Student: The target is a carrier domain-containing protein from Paenibacillus, possibly just one domain of it: MVFEKVKAIIEDIGIEDEIIESSRLYDDLALDSTELALVSTALAKAFGIFIESRVLKTYSVAQVIEAVALKA

The starting minibinder has 92 residues: NEIAAIFKSPEGQAFIAEAKRERDRIYAETGDEEEAERLTTRALDDVFDKLFSEDTERRMVEALQDDPALQRKFKAIMRALVTGGDYQELLQ

Backbone model:
């Protein structure tokens, strides 16, 4: 459920590559700082959390999911 | 708009100045335009991390959440810095 929302956010940026939990946002999916800031924006809107782009740059999709789960 | 305000602030101006310096260096060293754009994009990722504080990025995110037009402007400004385009008109 969270995975599917996170995947949709990344797909909306324009990523057509396969997205799995182990996909690294910067290293594998090649999201630049502009795109990572927009992912940060979409995560804030969807889940009410703020993860800055320099942190997202070090994250996999699994780490994003974990961060969403811990916001409570 | 808040995105223009951020880029006009001292922090945003420092980012723009460093972005231009990195682009000029990369284009002088790289003959292939597609490669120069790719390398410039990567260099600007590092400059973004160095020069925009967490507080500034929070302001960006808060401004962008419900404003698709502003998101497009933000993308256009960043793209102009990579390509050497006229970002200054976008700050009006």
């Amino acid at each position: 459920m969270v995975f599917e929302k996170v995947k949709a956010i990344i797909e909306d940026i324009g990523i057509e590559d396969e997205i799995i939990e182990s996909s690294r946002l910067y290293d594998d999916l090649a999201l630049d700082s502009t795109e990572l800031a927009l992912v940060s924006t979409a995560l804030a809107k969807a889940f009410g959390i703020f993860i800055e782009s320099r942190v997202l740059k070090t994250y996999s999709v699994a780490q994003v999911i974990e961060a969403v789960a811990l916001k409570a | 708009n808040e995105i223009a305000a951020i880029f006009k602030s001292p922090e945003g101006q420092a980012f723009i100045a460093e972005a231009k310096r990195e682009r000029d260096r990369i284009y002088a060293e790289t003959g292939d335009e597609e490669e120069a754009e790719r390398l410039t994009t990567r260099a600007l990722d590092d400059v973004f991390d160095k020069l925009f504080s967490e507080d500034t990025e929070r302001r960006m995110v808060e401004a962008l959440q419900d404003d698709p037009a502003l998101q497009r402007k933000f993308k256009a400004i960043m793209r102009a810095l990579v390509t050497g385009g006229d970002y200054q008109e976008l700050l009006q």

Where do they meet?

Tutor: Binder helix 3 lies against target Tyr26, Asp32, Ser33, Arg54 and Lys57. Helix 4 covers target Ser40, Thr41, Phe50, Glu52 and Ser53, the following loop reaches Ala44 and Lys45, and helix 5 meets Thr34, Ala37 and Leu38. The complexes are models, so every binding outcome is a prediction rather than a measurement.

Student: Round 1 mutates the binder with Ser53Gly+Gln65Leu. What happens?

Tutor: Predicted affinity is essentially unchanged, so the start remains the working design. Both are loop positions. Residue 53 only grazes target Arg54 either way, while Leu65 shifts from glutamine's contacts, target Thr41 and Ala44, to Ala44 and Lys45.

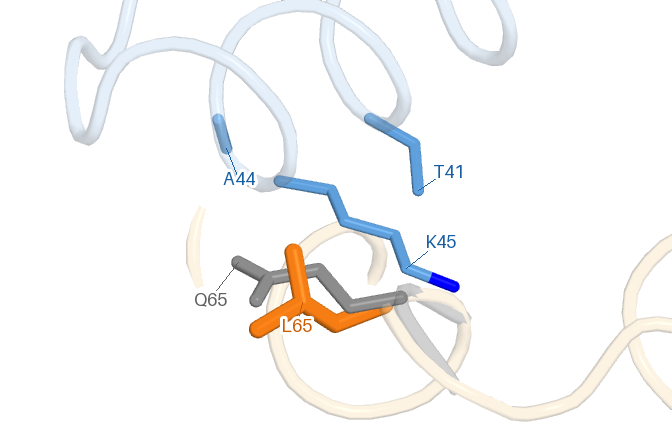
Gln65Leu beside target Thr41, Ala44 and Lys45, with the old side chain gray, the new orange and target residues blue. In every panel, a dashed line is a polar contact in that particular model; some don't hold up in repeat predictions, and the text doesn't count them.

Student: And Gln65Tyr+Phe74Gln+Lys75Met+Met78Thr?

Tutor: That badly underperforms in silico, with no reliable binding pose. In helix 5, Phe74, Lys75 and Met78 all rest on target Thr34, and Phe74 also covers Ala37. Polar replacements at 74 and 78 may weaken that packing, though no single mutation can be blamed.

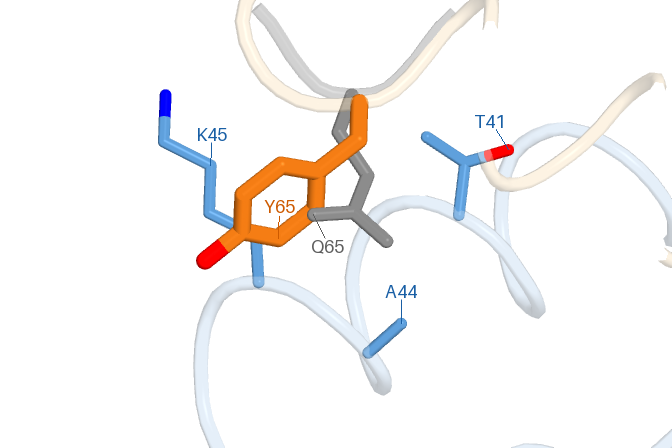
Gln65Tyr near target Thr41, Ala44 and Lys45.

Student: What about Phe48Trp+Leu51Val in helix 3?

Tutor: The pair is predicted to be tolerated, but isn't kept. Trp48 still touches target Ser33, reaches Ala37 and hydrogen-bonds to Ser53. Losses elsewhere, including binder Asp45's backbone bond to target Ser33, may offset this. Residue 51 makes no lasting contact.

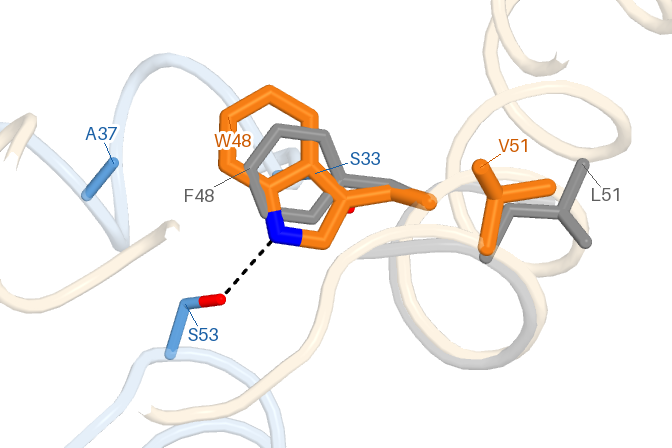
Phe48Trp+Leu51Val with target Ser33, Ala37 and Ser53.

Student: Round 4 is Arg42Phe+Asp45Lys+Phe48Thr+Gln65Ile.

Tutor: Predicted affinity decreases sharply, and the complex becomes uncertain. Binder Asp45, in helix 3, hydrogen-bonds to target Tyr26 and to both the side chain and backbone of Ser33. Lysine cannot accept hydrogen bonds as aspartate does, a plausible cause, though its neighbors change too.

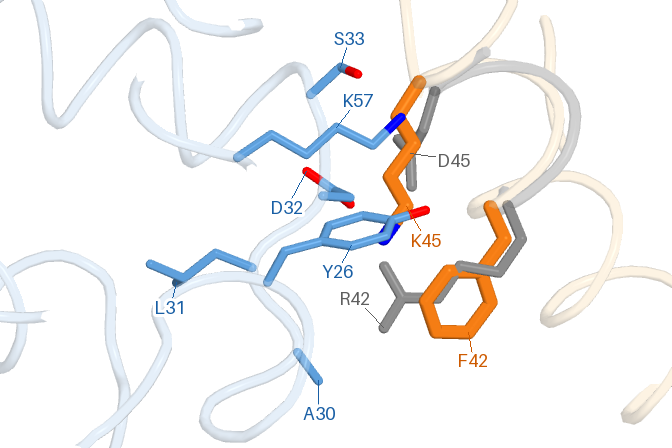
Asp45Lys+Arg42Phe overlaid on the earlier pose, near target Tyr26, Asp32 and Ser33.

Student: How does Arg42Thr+Asp45Val+Glu57Met+Asp66Ala fare?

Tutor: It is predicted to be very damaging, leaving no trustworthy pose. It strips the polar groups with which Asp45 binds target Ser33, Glu57 binds target Ser53, and Asp66 pairs with target Lys45. Nonpolar replacements probably leave those partners unsatisfied.

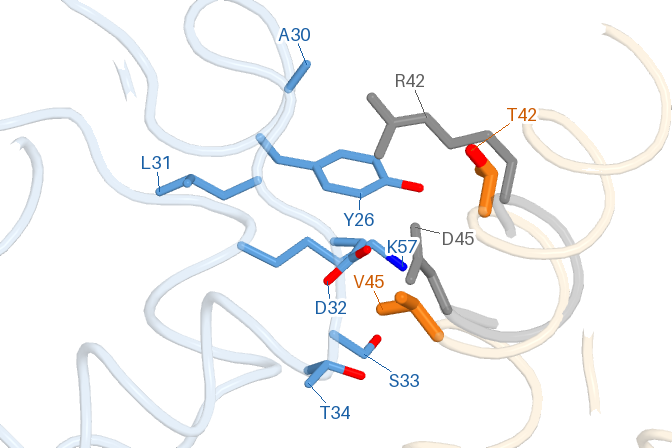
Asp45Val+Arg42Thr overlaid on the earlier pose, near target Tyr26, Asp32 and Ser33.

Student: What does Ala4Val+Phe7Tyr+Glu34Asp+Lys75Arg do?

Tutor: Predicted affinity increases, and this becomes the working design. Lys75 lay against target Thr34 and Leu38. Arg75 keeps Leu38, forms a salt bridge with Glu35 and hydrogen-bonds to the Ile13 backbone, a job suited to its broad, charged tip. Binder Arg79 also pairs with target Asp32, and Gln65 trades packing for a bond to the target's Thr41 backbone. The other mutations, in helices 1 and 3, make no steady contact, so Arg75 is the likeliest contributor, although it isn't isolated.

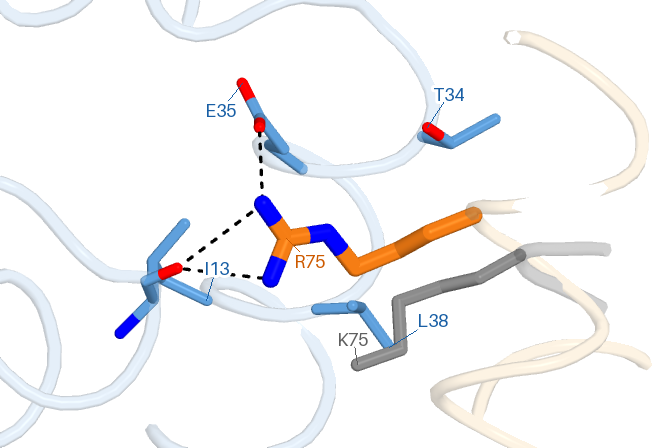
Lys75Arg with target Ile13, Thr34, Glu35 and Leu38.

Student: And Asn1Ser+Thr56Ile on top of that?

Tutor: This outperforms the working design in silico and replaces it. Neither the N-terminal residue nor position 56 in helix 4 steadily touches the target, before or after, so contacts don't explain the gain.

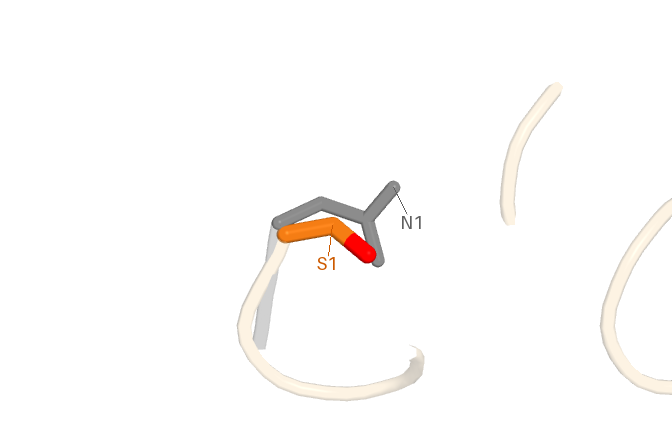
Asn1Ser, with no target residue close enough to draw.

Student: Round 8 is Arg42Glu+Phe48Met+Leu64Met+Phe74Tyr.

Tutor: Predicted affinity decreases steeply. Arg42 hydrogen-bonded to target Tyr26, but Glu42 hardly reaches it, and binder Asp45 loses that tyrosine too. Met48 slips off target Ser33. Met64 and Tyr74 keep their predecessors' contacts, including target Leu38, which suggests the trouble lies in helix 3.

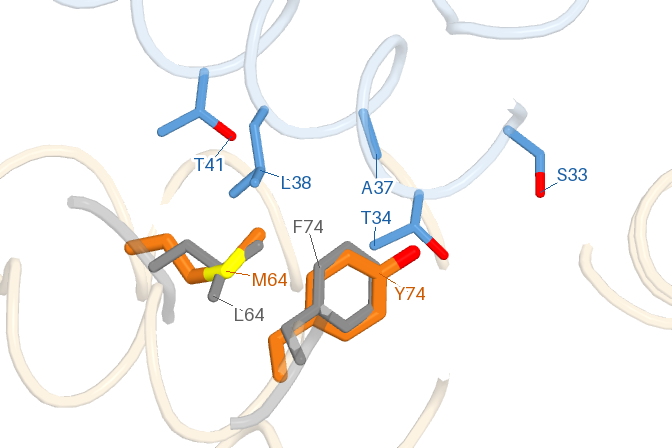
Phe74Tyr+Leu64Met near target Thr34, Ala37, Leu38 and Thr41.

Student: What comes of Phe48Leu+Asp49Asn+Arg58Lys+Val61Glu?

Tutor: The set is predicted to be severely damaging, with no dependable pose. Asn49 lacks the charge for aspartate's salt bridge to target Lys57. In helix 4, Glu61 puts a charge where valine nestles against target Ser40, Thr41 and Phe50. Either could be costly.

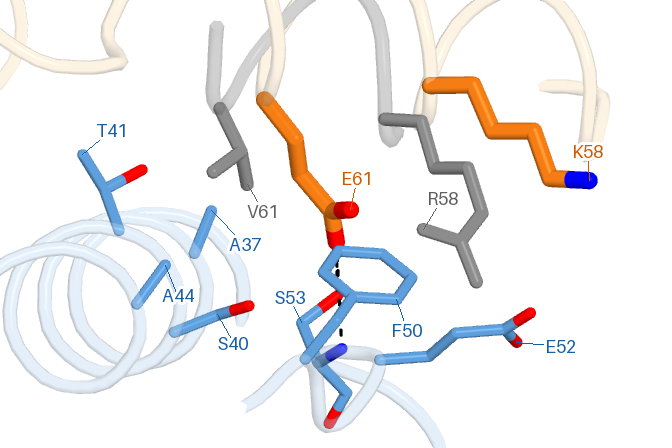
Val61Glu+Arg58Lys near target Ser40, Thr41 and Phe50.

Student: How about Phe48Met+Ser53Asp+Glu54Met+Arg58Glu?

Tutor: It underperforms by a wide margin in silico. Met54 removes a like-charge pairing with target Glu52, but Glu58, still on target Phe50, and Asp53 add negative charge nearby. Met48 only brushes target Ser33, and binder Asp45 loses its backbone bond there. Methionine may fill this spot less well than a ring.

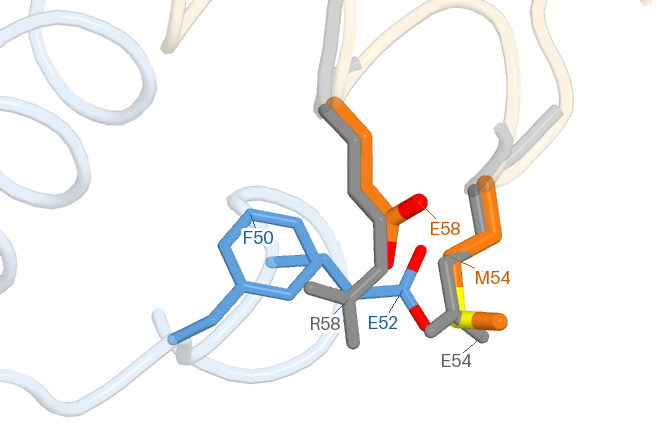
Glu54Met+Arg58Glu beside target Phe50 and Glu52.

Student: Round 11 brings Asp49Glu+Arg58Trp+Leu64Phe+Gln65Glu.

Tutor: Predicted affinity decreases greatly, and no convincing pose emerges. Glu49 keeps the charge but may be too long to sit between target Arg54 and Lys57. Bulkier residues at 58 and 64 could also crowd target Phe50 and Leu38.

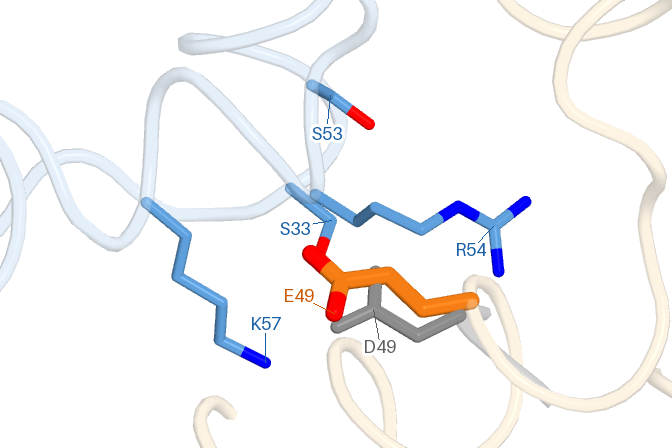
Asp49Glu overlaid on the earlier pose, near target Arg54 and Lys57.

Student: And Arg42Leu+Asp66Glu?

Tutor: The pair is predicted to be damaging, though more moderately. Leu42 cannot hydrogen-bond to target Tyr26 and scarcely touches it. Glu66 keeps the salt bridge to target Lys45 but loses the packing, while binder Leu64 and Gln65 lose their hold on target Leu38 and the Thr41 backbone. Both ends of the interface seem to loosen.

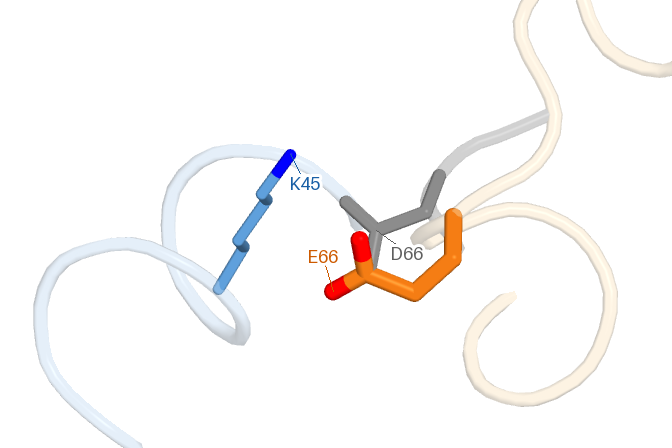
Asp66Glu beside target Lys45.

Student: What about Asp45Trp+Phe48Tyr+Glu54Trp+Arg75Tyr?

Tutor: In silico it underperforms drastically, without a credible pose. Tryptophan is probably too large for Asp45's polar niche at target Tyr26 and Ser33, and Tyr75 cannot reproduce arginine's salt bridge to target Glu35.

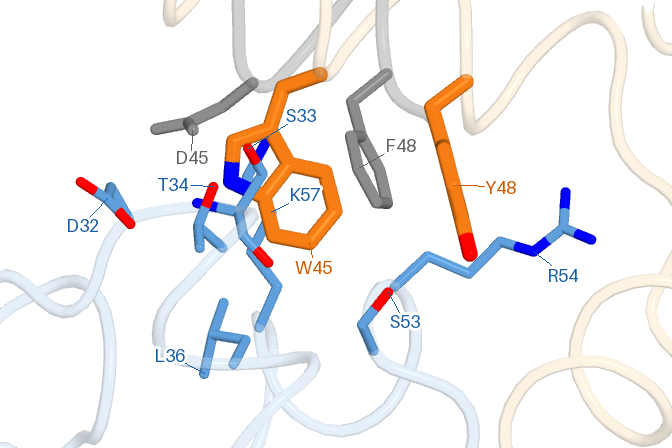
Asp45Trp+Phe48Tyr near target Asp32, Ser33 and Lys57.

Student: Round 14 is Phe52Gln+Val61Thr.

Tutor: Predicted affinity decreases heavily, and the pose is unresolved. Threonine matches valine's shape but brings a hydroxyl near target Phe50. Loop residue Phe52 binds target Arg54 through its backbone, so its ring may help by holding the loop in place. Either change could be responsible.

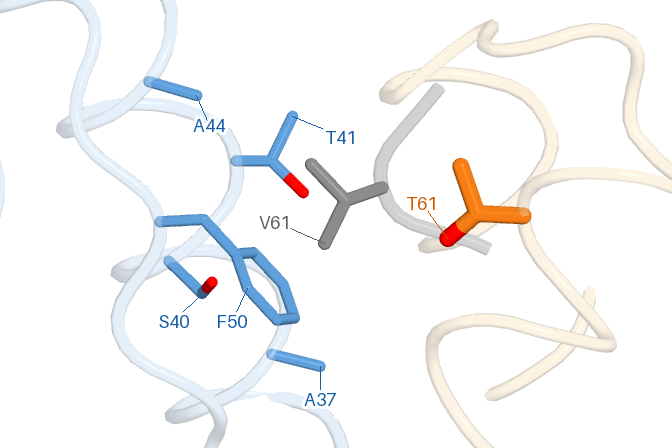
Val61Thr overlaid on the earlier pose, near target Ser40, Thr41 and Phe50.

Student: How does Asp45Asn+Asp49Pro+Ser53Tyr+Gln65Leu do?

Tutor: It is predicted to be highly damaging, with no settled pose. Proline may distort helix 3 and forfeits the salt bridge to target Lys57, while Asn45 alters the bonding to target Ser33. Leu65 was tolerated in round 1, making it a weaker suspect.

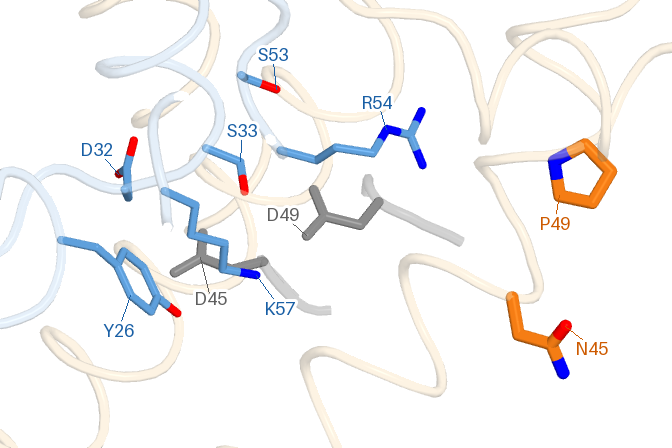
Asp45Asn+Asp49Pro overlaid on the earlier pose, near target Tyr26, Ser33, Arg54 and Lys57.

Student: And Phe52Tyr+Glu54Met+Asp66Trp+Arg79Tyr?

Tutor: That greatly underperforms in silico, and its placement is uncertain. Aromatics at 66 and 79 remove the charges that paired with target Lys45 and Asp32. This may matter, as may altering the loop at Phe52.

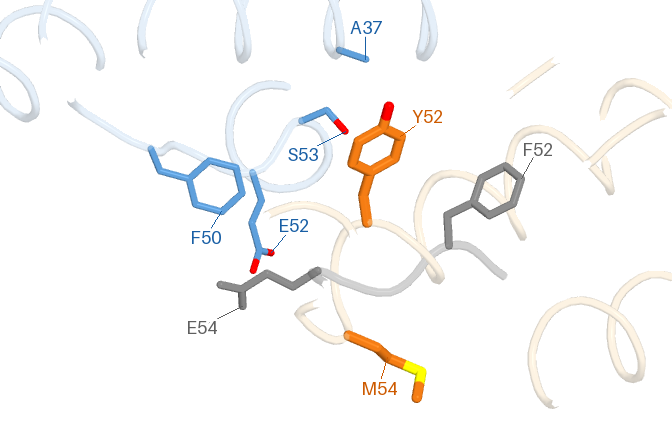
Glu54Met+Phe52Tyr near target Phe50, Glu52 and Ser53.

Student: What happens with Arg42His+Glu54Ser+Glu57Pro+Gln71Trp?

Tutor: Predicted affinity decreases markedly, with no reliable pose. Pro57 gives up glutamate's hydrogen bonds to target Ser53 and may disturb helix 4. His42 may fall short of target Tyr26, and Trp71 adds bulk beside target Leu38.

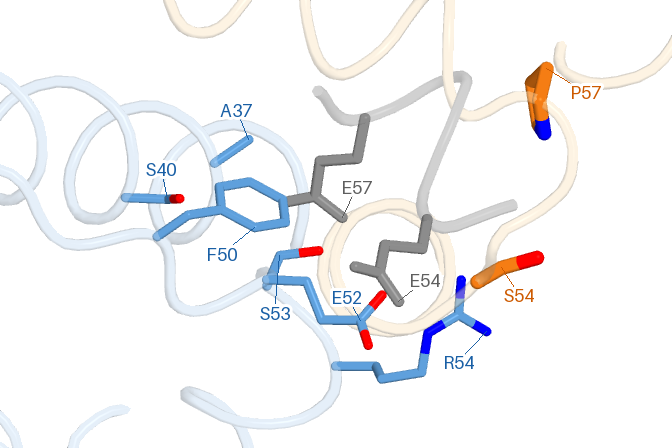
Glu57Pro+Glu54Ser overlaid on the earlier pose, near target Phe50, Glu52 and Ser53.

Student: Round 18 is Phe48Trp+Gln65Ile.

Tutor: This is predicted to be tolerated, with no clear gain, and isn't kept. Trp48 again hydrogen-bonds to target Ser53, while binder Asp45 loses some contact with target Ser33. Ile65 exchanges a hydrogen bond for packing on target Thr41, Ala44 and Lys45. These look like even trades.

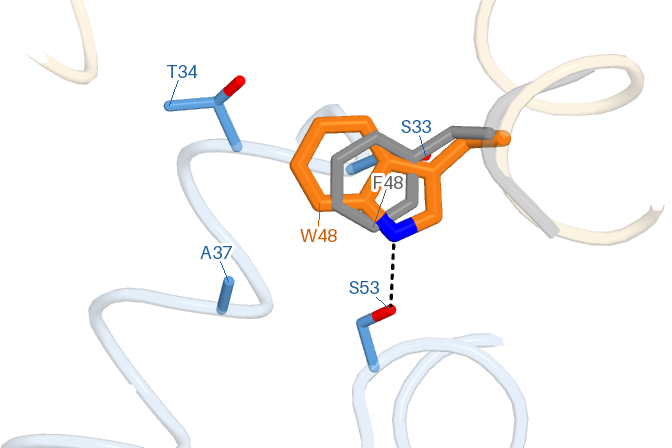
Phe48Trp with target Ser33, Thr34, Ala37 and Ser53.

Student: Which design comes out best?

Tutor: The round 7 design, which outperforms the start in silico and has a confidently modeled interface. It carries Asn1Ser+Ala4Val+Phe7Tyr+Glu34Asp+Thr56Ile+Lys75Arg: SEIVAIYKSPEGQAFIAEAKRERDRIYAETGDEDEAERLTTRALDDVFDKLFSEDIERRMVEALQDDPALQRKFRAIMRALVTGGDYQELLQ

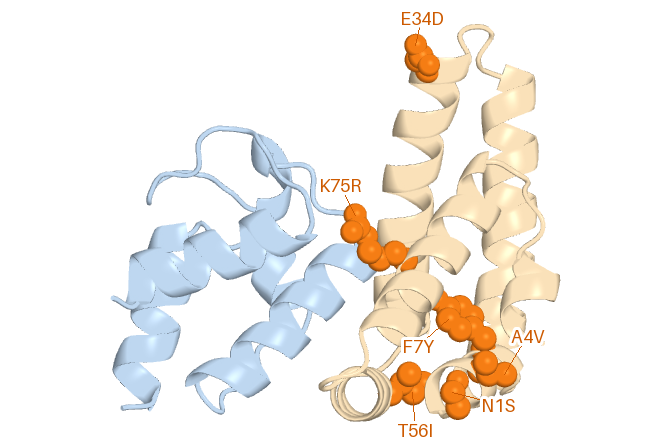
The final complex, with the target pale blue, the binder pale orange and side chains differing from the start as orange spheres.

Student: So what does this target want from a binder?

Tutor: The predictions favor a nonpolar center with well-matched polar edges. Binder Val61 and Phe74 cover the patch formed by target Ala37, Leu38, Thr41 and Phe50. Around it, they favor Arg42 and Asp45 at target Tyr26 and Ser33, Asp49 at target Lys57, Glu57 at target Ser53, Asp66 at target Lys45, and Arg75 and Arg79 at target Glu35 and Asp32. Position 48 appears to suit phenylalanine or tryptophan, and 65 accepts glutamine, leucine or isoleucine.

They disfavor polar residues at 61, prolines in the contacting helices, and replacing Arg42, Asp45, Asp49 or Phe52. Because the mutations came in groups, each of these preferences is an inference.